# Fitting a two-helix minibinder to a bacterial hydrolase

A tryptophan sits on a loop of our target, a bacterial alpha/beta fold hydrolase, offering its broad ring to a 75-residue minibinder.

The target sequence, possibly one domain of the protein: MSIAPTPRDVVMRDGTAELTRFRPVVANPGPVVLLVPSLINRWYVIDLHEEASLVKACVEAGLDTYCLDWGVPRDEDRYLNWDDVLARLGRAFRKVLRVTGEDKIGVLGYCMGGTLTGIYTALNPEHVASFVNLAGPFDFEHAGVLGEMTDPRWFDPEVIAQAGNVAPQQMQSGFVSMRPTSQISKWVSFANKAHDPVFRDSFEALDTWASDNIPFPGAAYVTYIKELYQENKLVKGEHWVHGKRVDLSQITCPTLTIATSSDHICPPLAAQGLHDSVGAEDKRMVTVKGGHVGAVVGSRAKTDLYPIITDFFLETLEKSPKKSRVALVDEPPKDPAPESVEVAEDAQKTSKASPKRRGGKS

The starting binder: MSEEVKEWLRKFARKSTERYILYAEFDIEFYEHAAKKAQKNIDEEGMKEIIAYFKGMVEYNKAMLAFLEELLKLL

This is the structural model for those sequences.
Amino acid sequence: MSIAPTPRDVVMRDGTAELTRFRPVVANPGPVVLLVPSLINRWYVIDLHEEASLVKACVEAGLDTYCLDWGVPRDEDRYLNWDDVLARLGRAFRKVLRVTGEDKIGVLGYCMGGTLTGIYTALNPEHVASFVNLAGPFDFEHAGVLGEMTDPRWFDPEVIAQAGNVAPQQMQSGFVSMRPTSQISKWVSFANKAHDPVFRDSFEALDTWASDNIPFPGAAYVTYIKELYQENKLVKGEHWVHGKRVDLSQITCPTLTIATSSDHICPPLAAQGLHDSVGAEDKRMVTVKGGHVGAVVGSRAKTDLYPIITDFFLETLEKSPKKSRVALVDEPPKDPAPESVEVAEDAQKTSKASPKRRGGKS
Amino acid sequence: MSEEVKEWLRKFARKSTERYILYAEFDIEFYEHAAKKAQKNIDEEGMKEIIAYFKGMVEYNKAMLAFLEELLKLL
């Protein structure tokens, strides 16, 4: 199977990062979404192959789909700090707004991309019409074994980043030590399924992605571990980006948190930290069966995950009724942009979506 | 099980063993560093037990590395 098979075009380059637009299957695609994967892995896990592609599901649902490909850091990117990472996300986000002519768009963040897009949305709520957190941690008190391994009594992220960028193996090795018996069950599962050529092809694509390791910018890593894992500043309202305090209650757009049931990288309660903190009237949380990566690229993803995401975006994002104009990215305007849309009627449904569920607990 | 599937499984076993060797090497370094840093806080309640755990994990991963290196020779 071809890896990253969905046709796309580069819209912007920013250092080693690229903003891409996936080619629409119709001439006039519908609402705009930006997909933001994790900084610590290659982007194409969300477009792994023909049968496991969140990207393809979004495009086929009629969404005008963009992705921030963070790229592969070089040695000089050791100085790319947390503010720089958020600024790069901001430049990509604003580029999407400009080339589409939209005032607000949908955004999905996966894993660390969920955390990053949550921070961006809290600081720029006027840019985000709908937000999906796919297995991204927010409440690091519930970070599980990763939280324990990063305890400041025995872990110093500055020492880890001392040589520059942090090697991906340093980020990943602890998972094997956390669950040694899970390695045996993986071997049993593989032996039981290895007769199926579809399983073999899917597994090889996943193994290619998992082996395509990228380093973590050292300066950003230090802040990420200290302020989020060690100090849990995000849900406490104590995290600052570009001199501004990140207040998750400023996220008032429709918000969906998706946890995965067997997630040891982002335990469900860590992801729930967003759900508990946003100021949205329409906030939803679902848990899908599977692990952190397996729920996204496994055989059940097409039935159990992708429709939840695409249906949420189609429900909560709308075309402007009188000003539905699509400025396709291939020819960005050099003259005046298409007419501004200031009068979209988009709030009425969201005001009725504030269910009273678990009052007084948390 | 066909010979094609057996060879695919062997190839995968080799790749996984090589990856786990790398992880064991990194974990040895992690737990050695964690034990040294934790030593600076040895007076805190429970820290002696935690240091003993980190040193045990160093020895566990050294044994795992030796096992994985022998396993790789068989694959």

Nothing here is measured in a lab: every structure and outcome is computed.

That tryptophan is target Trp154, and both binder helices meet it. The first helix also runs across a polar stretch around target Gln169 and an aromatic patch formed by target Trp187, Phe190 and Phe203. Each candidate adds mutations to the best binder so far, called the reference. Residues belong to the binder unless marked as the target's.

## Glutamate in place of Lys37, tryptophan in place of Met57

Should this candidate bind worse than the reference? No, it is predicted to bind about the same, so the reference stays. On the first helix, Glu37 loses the lysine's contacts with target Arg153 and Phe155 and brings a like charge near target Asp156. On the second, Trp57 rests on target Ser177 and Met178, where methionine hardly reached. A loss and a gain may be cancelling.

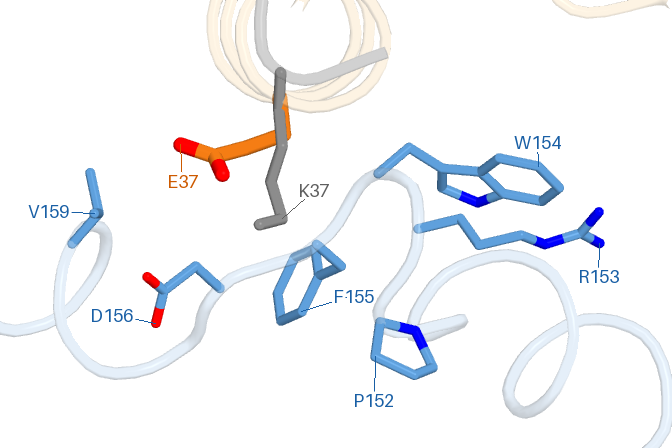
Glutamate in place of Lys37 near target Trp154 and Asp156, with the old side chain gray, the new one orange and target residues blue. The close-ups each come from a single predicted structure, whose polar contacts are dashed; only those that persist from model to model count as bonds in the text.

## Tyrosine in place of Phe30, lysine in place of Ile50

Would these mutations help or hurt? They help, by prediction, and both enter the reference. On the first helix, Tyr30 keeps the ring's packing against target Met149 and Phe155 and adds a hydrogen bond to that methionine's backbone. On the second, Lys50 still lies against target Trp154 and gains a salt bridge to target Glu148. Each adds a polar partner without sacrificing packing, so either could be responsible.

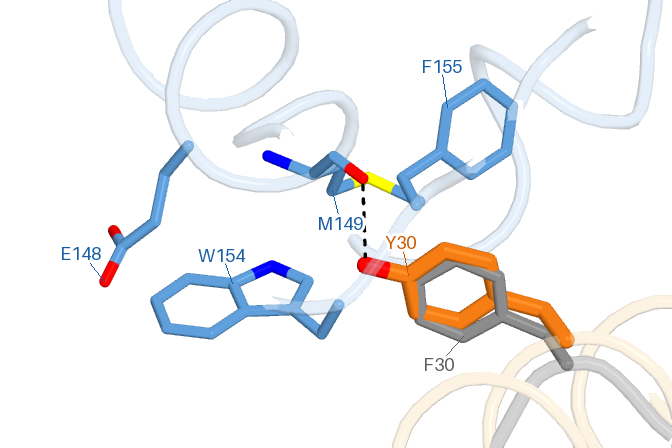
Tyrosine in place of Phe30, beside target Met149 and Phe155.

## Leucine in place of Phe12, serine in place of Tyr60

If only stronger binders are kept, does this one qualify? It doesn't; predicted binding is flat. Leu12, on the first helix, touches the same target aromatics as phenylalanine, suggesting that a ring is optional here. Ser60, on the second, gives up tyrosine's contact with target Ser177 at no evident net cost.

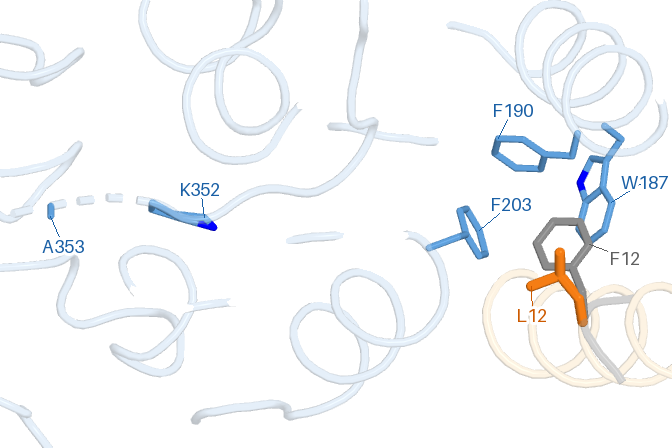
Leucine in place of Phe12, among target Trp187, Phe190 and Phe203.

## Glutamate in place of Ala34, isoleucine in place of Lys50

Should we expect weaker binding here? Yes, the prediction is far worse, and the reference stands. No reliable bound arrangement emerges, so we must reason from the old contacts. Isoleucine cannot form the salt bridge to target Glu148, while glutamate brings bulk and charge where the first helix's Ala34 nestled against target Trp154. Since the starting binder accommodates Ile50, Glu34 is the likelier culprit, though it is never tested alone.

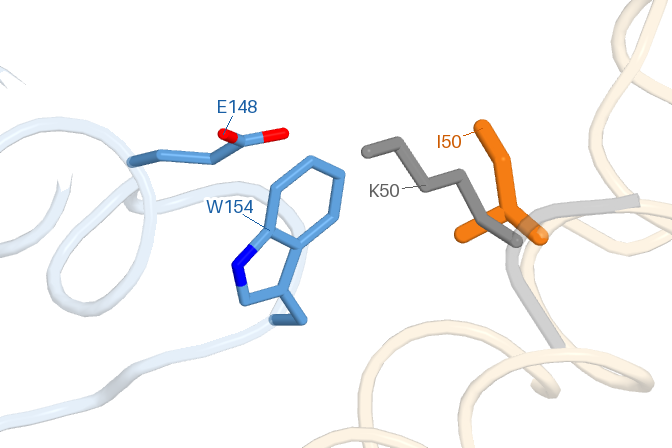
Isoleucine in place of Lys50, laid onto the reference's pose near target Glu148 and Trp154.

## Threonine in place of Tyr23, methionine in place of Glu44

Does this pair help or hurt? Neither, in the computed outcome, and it is set aside. Midway along the first helix, Thr23 keeps tyrosine's contact with target Val176 but loses target Gln169. In the binder's loop, Met44 leans on target Arg153, which glutamate only grazed. The trade appears roughly even.

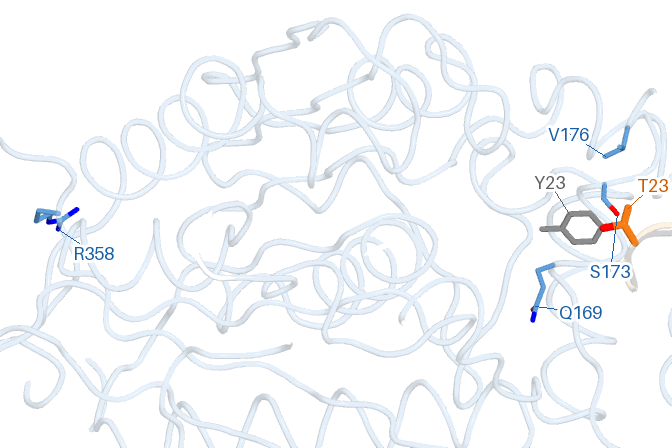
Threonine in place of Tyr23, near target Gln169, Ser173 and Val176.

## Methionine in place of Phe12, glycine in place of Phe26

Does this candidate count as an improvement? It does; predicted binding rises, and both mutations carry forward. Flexible Met12 stays on target Phe190 and Phe203 while exchanging target Trp187 for target Glu204. Further along the helix, Gly26 surrenders the ring's packing against target Gln169 and Gln170. Meanwhile, Lys11 gains a salt bridge to target Glu204. The helix may seat better, but we cannot divide the credit.

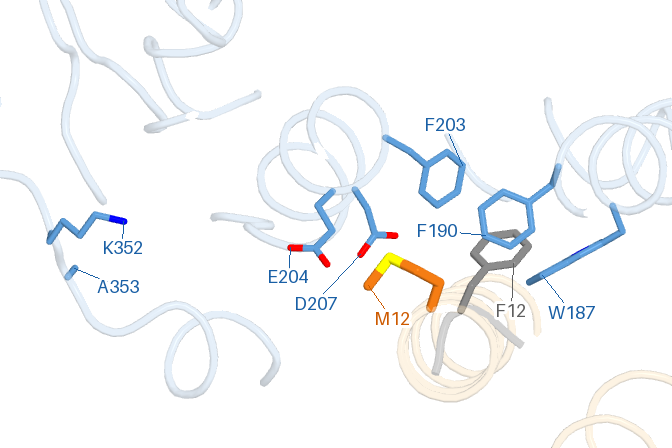
Methionine in place of Phe12, among target Trp187, Phe190, Phe203 and Glu204.

## Methionine in place of Tyr20, glutamine in place of Glu29

Is this candidate likely to fall behind the reference? No, it is predicted about level, so the reference remains. Met20 still touches target Gln183, though without tyrosine's hydrogen bond. Position 29, also on the first helix, only skims the target with either side chain, which may explain why its charge seems unimportant.

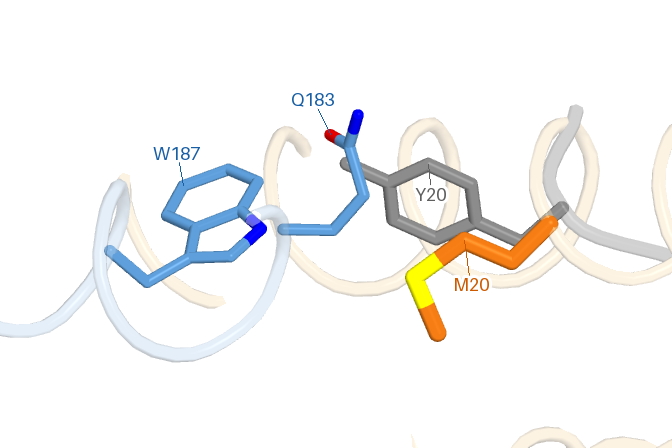
Methionine in place of Tyr20, near target Gln183 and Trp187.

## Asparagine in place of Asp27, glutamine in place of Lys37

Would neutral amides at these first-helix positions help or hurt? They help the modelled binding, and both join the reference. Asn27 loses aspartate's packing on target Ser173 and its hydrogen bond to the backbone of target Gly174. Gln37 keeps target Trp154 and Asp156 but leaves target Arg153. Removing a positive charge beside that arginine might help, but the contacts alone do not explain the gain.

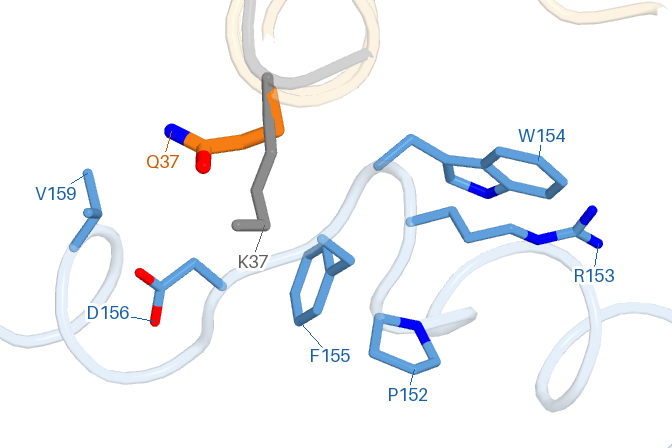
Glutamine in place of Lys37, beside target Arg153, Trp154 and Asp156.

## Valine in place of Leu22, isoleucine in place of Glu44

With room only for better binders, do we keep this one? We don't; expected binding is about unchanged. Val22, on the first helix, settles against target Gln169, and Ile44 against target Arg153, both scarcely touched before. Hydrophobic contact with such flexible polar side chains may be worth little.

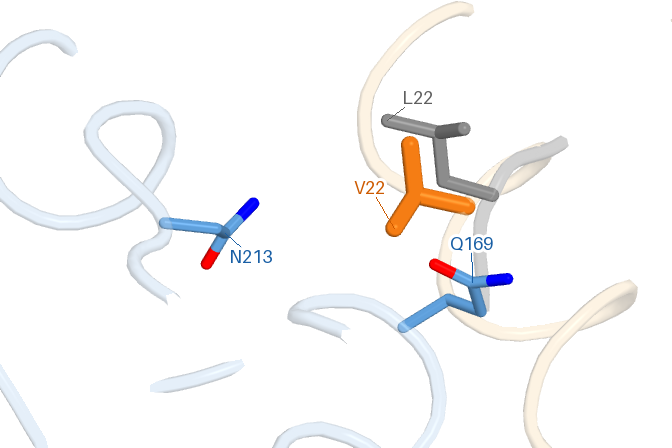
Valine in place of Leu22, near target Gln169 and Asn213.

## Alanine in place of Glu29, leucine in place of Glu44

Should removing these acids weaken binding? No, the prediction roughly matches the reference, which stays. Ala29, like glutamate, merely brushes target Gln170. Leu44 rests on target Arg153, as methionine and isoleucine do, again without evident benefit.

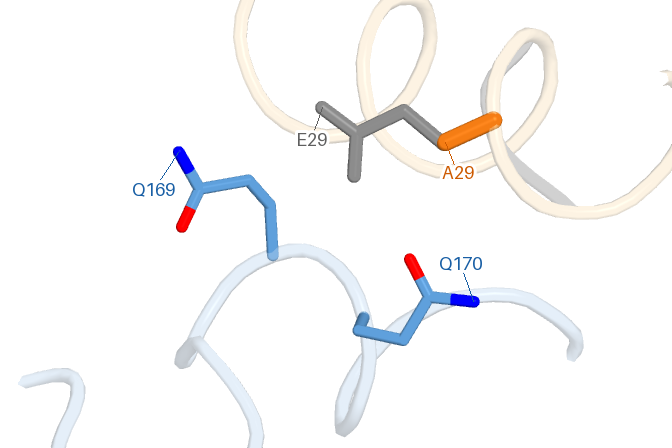
Alanine in place of Glu29, near target Gln169 and Gln170.

## Histidine in place of Leu22, tryptophan in place of Ala24

Would these rings help or hurt? Neither, really, by prediction, so neither is kept. His22 remains as marginal to target Gln169 as leucine was. Trp24 reaches from the first helix to target Val176, Met178 and Pro180, where alanine made no lasting contact. However, Trp8, Leu9 and Met12 leave target Phe190, perhaps offsetting the new packing.

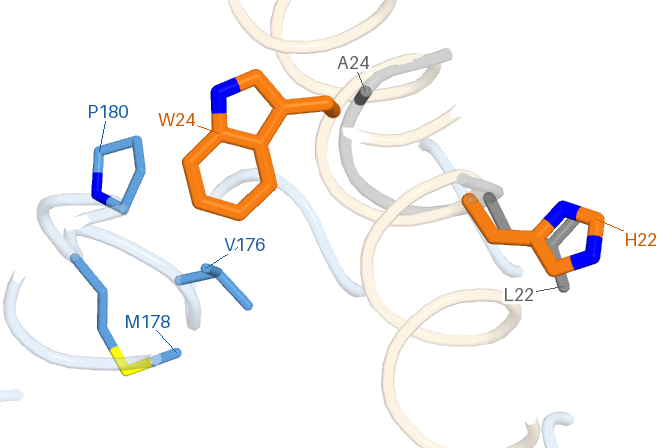
Histidine in place of Leu22 and tryptophan in place of Ala24, with target Val176, Met178 and Pro180.

## Tryptophan in place of Tyr20, aspartate in place of Ala38

Does this pair qualify as a gain? It doesn't; predicted binding drops sharply, and it is discarded. Trp20 keeps tyrosine's partners and adds target Val176. Asp38, late in the first helix, presses a charge against target Trp154, which alanine only grazed. Met47 loses that ring, and Trp8 and Met12 lose target Phe190. Stripping water from the aspartate is a plausible cost, though either mutation could contribute.

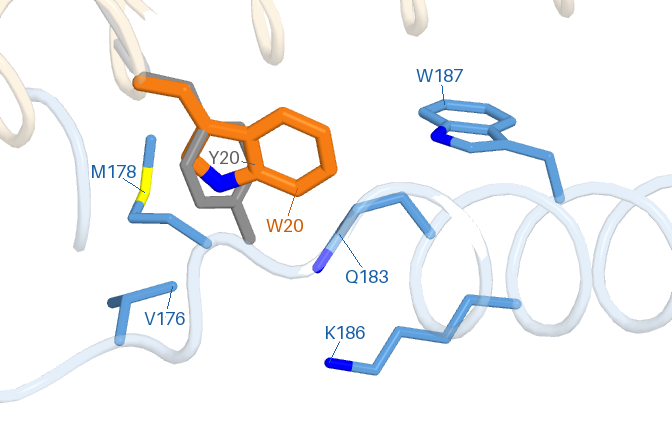
Tryptophan in place of Tyr20, near target Val176, Met178 and Gln183.

## Tyrosine in place of Asn41, tyrosine in place of Phe54

Should this candidate bind worse than the reference? Yes, far worse by prediction, so the reference holds. At the first helix's end, Tyr41 packs against target Arg153 but lacks asparagine's hydrogen bond to its backbone. Tyr54, on the second helix, still meets target Trp154. Yet the binder shifts, losing contacts with target Phe190 and the Lys11 salt bridge, which suggests little spare room around the target loop.

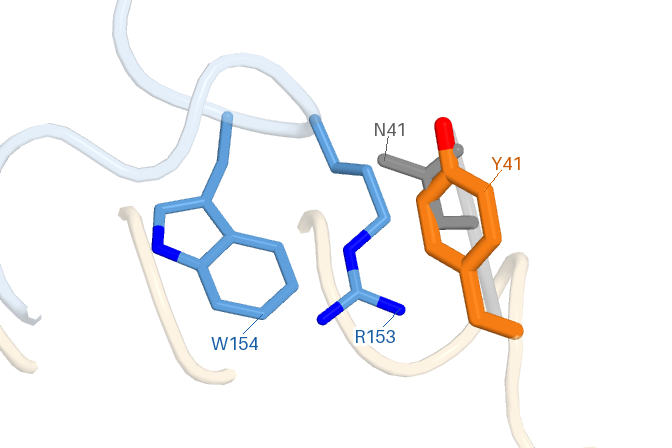
Tyrosine in place of Asn41, beside target Arg153 and Trp154.

## Leucine in place of Ala38, tryptophan in place of Phe54

Would larger hydrophobic side chains here help or hurt? They hurt predicted binding badly and are dropped. Leu38 touches target Trp154 more fully than alanine did, and Trp54 keeps phenylalanine's contact with it. Again the binder shifts, Trp8 and Met12 leave target Phe190, and the Lys11 salt bridge breaks. With no charge added, crowding is the natural inference.

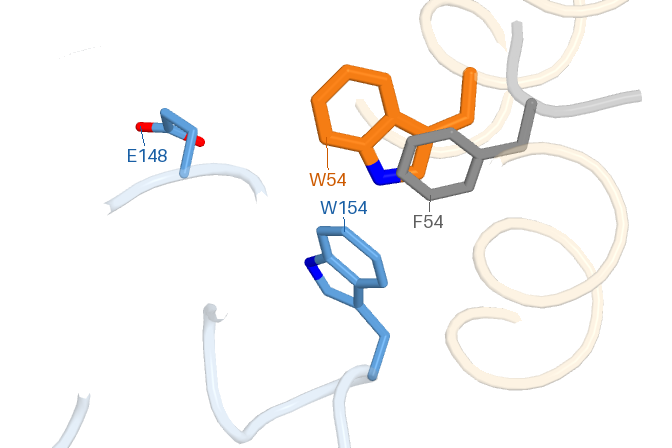
Tryptophan in place of Phe54, beside target Glu148 and Trp154.

## Methionine in place of Tyr20, leucine in place of Glu44

Does this combination earn a place as a stronger binder? It doesn't; computed binding is flat. Met20 keeps target Gln183 but loses target Met178, while Leu44 again adds contact with target Arg153. This agrees with the earlier neutral candidates carrying each mutation.

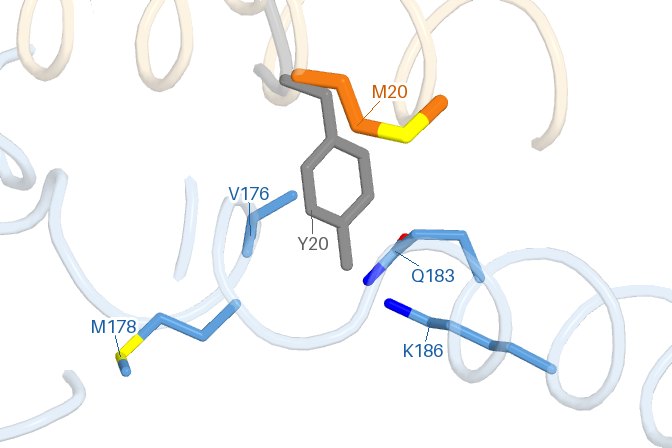
Methionine in place of Tyr20, near target Met178 and Gln183.

## What does this target want?

The best design, predicted to bind far better than the start, carries Met12, Gly26, Asn27, Tyr30, Gln37 and Lys50.

Its sequence: MSEEVKEWLRKMARKSTERYILYAEGNIEYYEHAAKQAQKNIDEEGMKEKIAYFKGMVEYNKAMLAFLEELLKLL

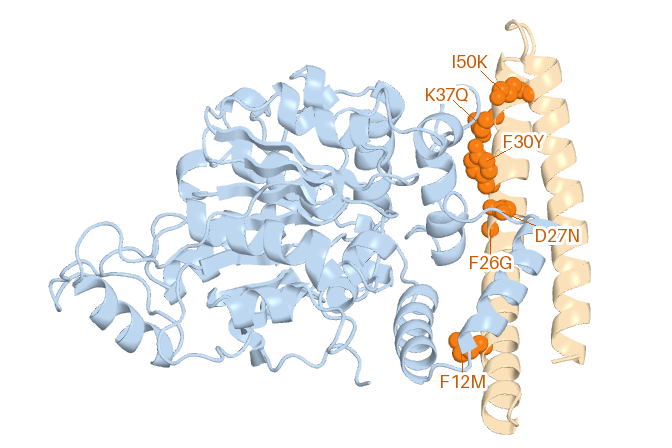
The whole final complex, with the target pale blue, the binder pale orange and side chains that differ from the start as orange spheres.

The predictions favor a close fit around target Trp154: small Ala34 and Ala38, hydrophobic Met47 and Phe54, and neutral Gln37. Polar links border this cluster, with Tyr30 and Asn41 hydrogen bonding to target backbone and Lys50 pairing with target Glu148.

At the other end, they favor hydrophobic Trp8, Leu9 and Met12 against target Phe190. Complementary charges flank them: Glu4 meets target Arg200, Lys11 meets target Glu204, and Lys15 and Arg19 meet target Asp207. Of these binder positions only 12 is varied, so the rest of that advice rests on modelled contacts.

Positions 22, 29 and 44 look tolerant but unrewarding. What the predictions disfavor is added bulk or acid against the target's tryptophan loop, at positions 34, 38, 41 and 54, although paired mutations leave individual blame uncertain. A new contact appears worth having only if both ends of the binder stay seated.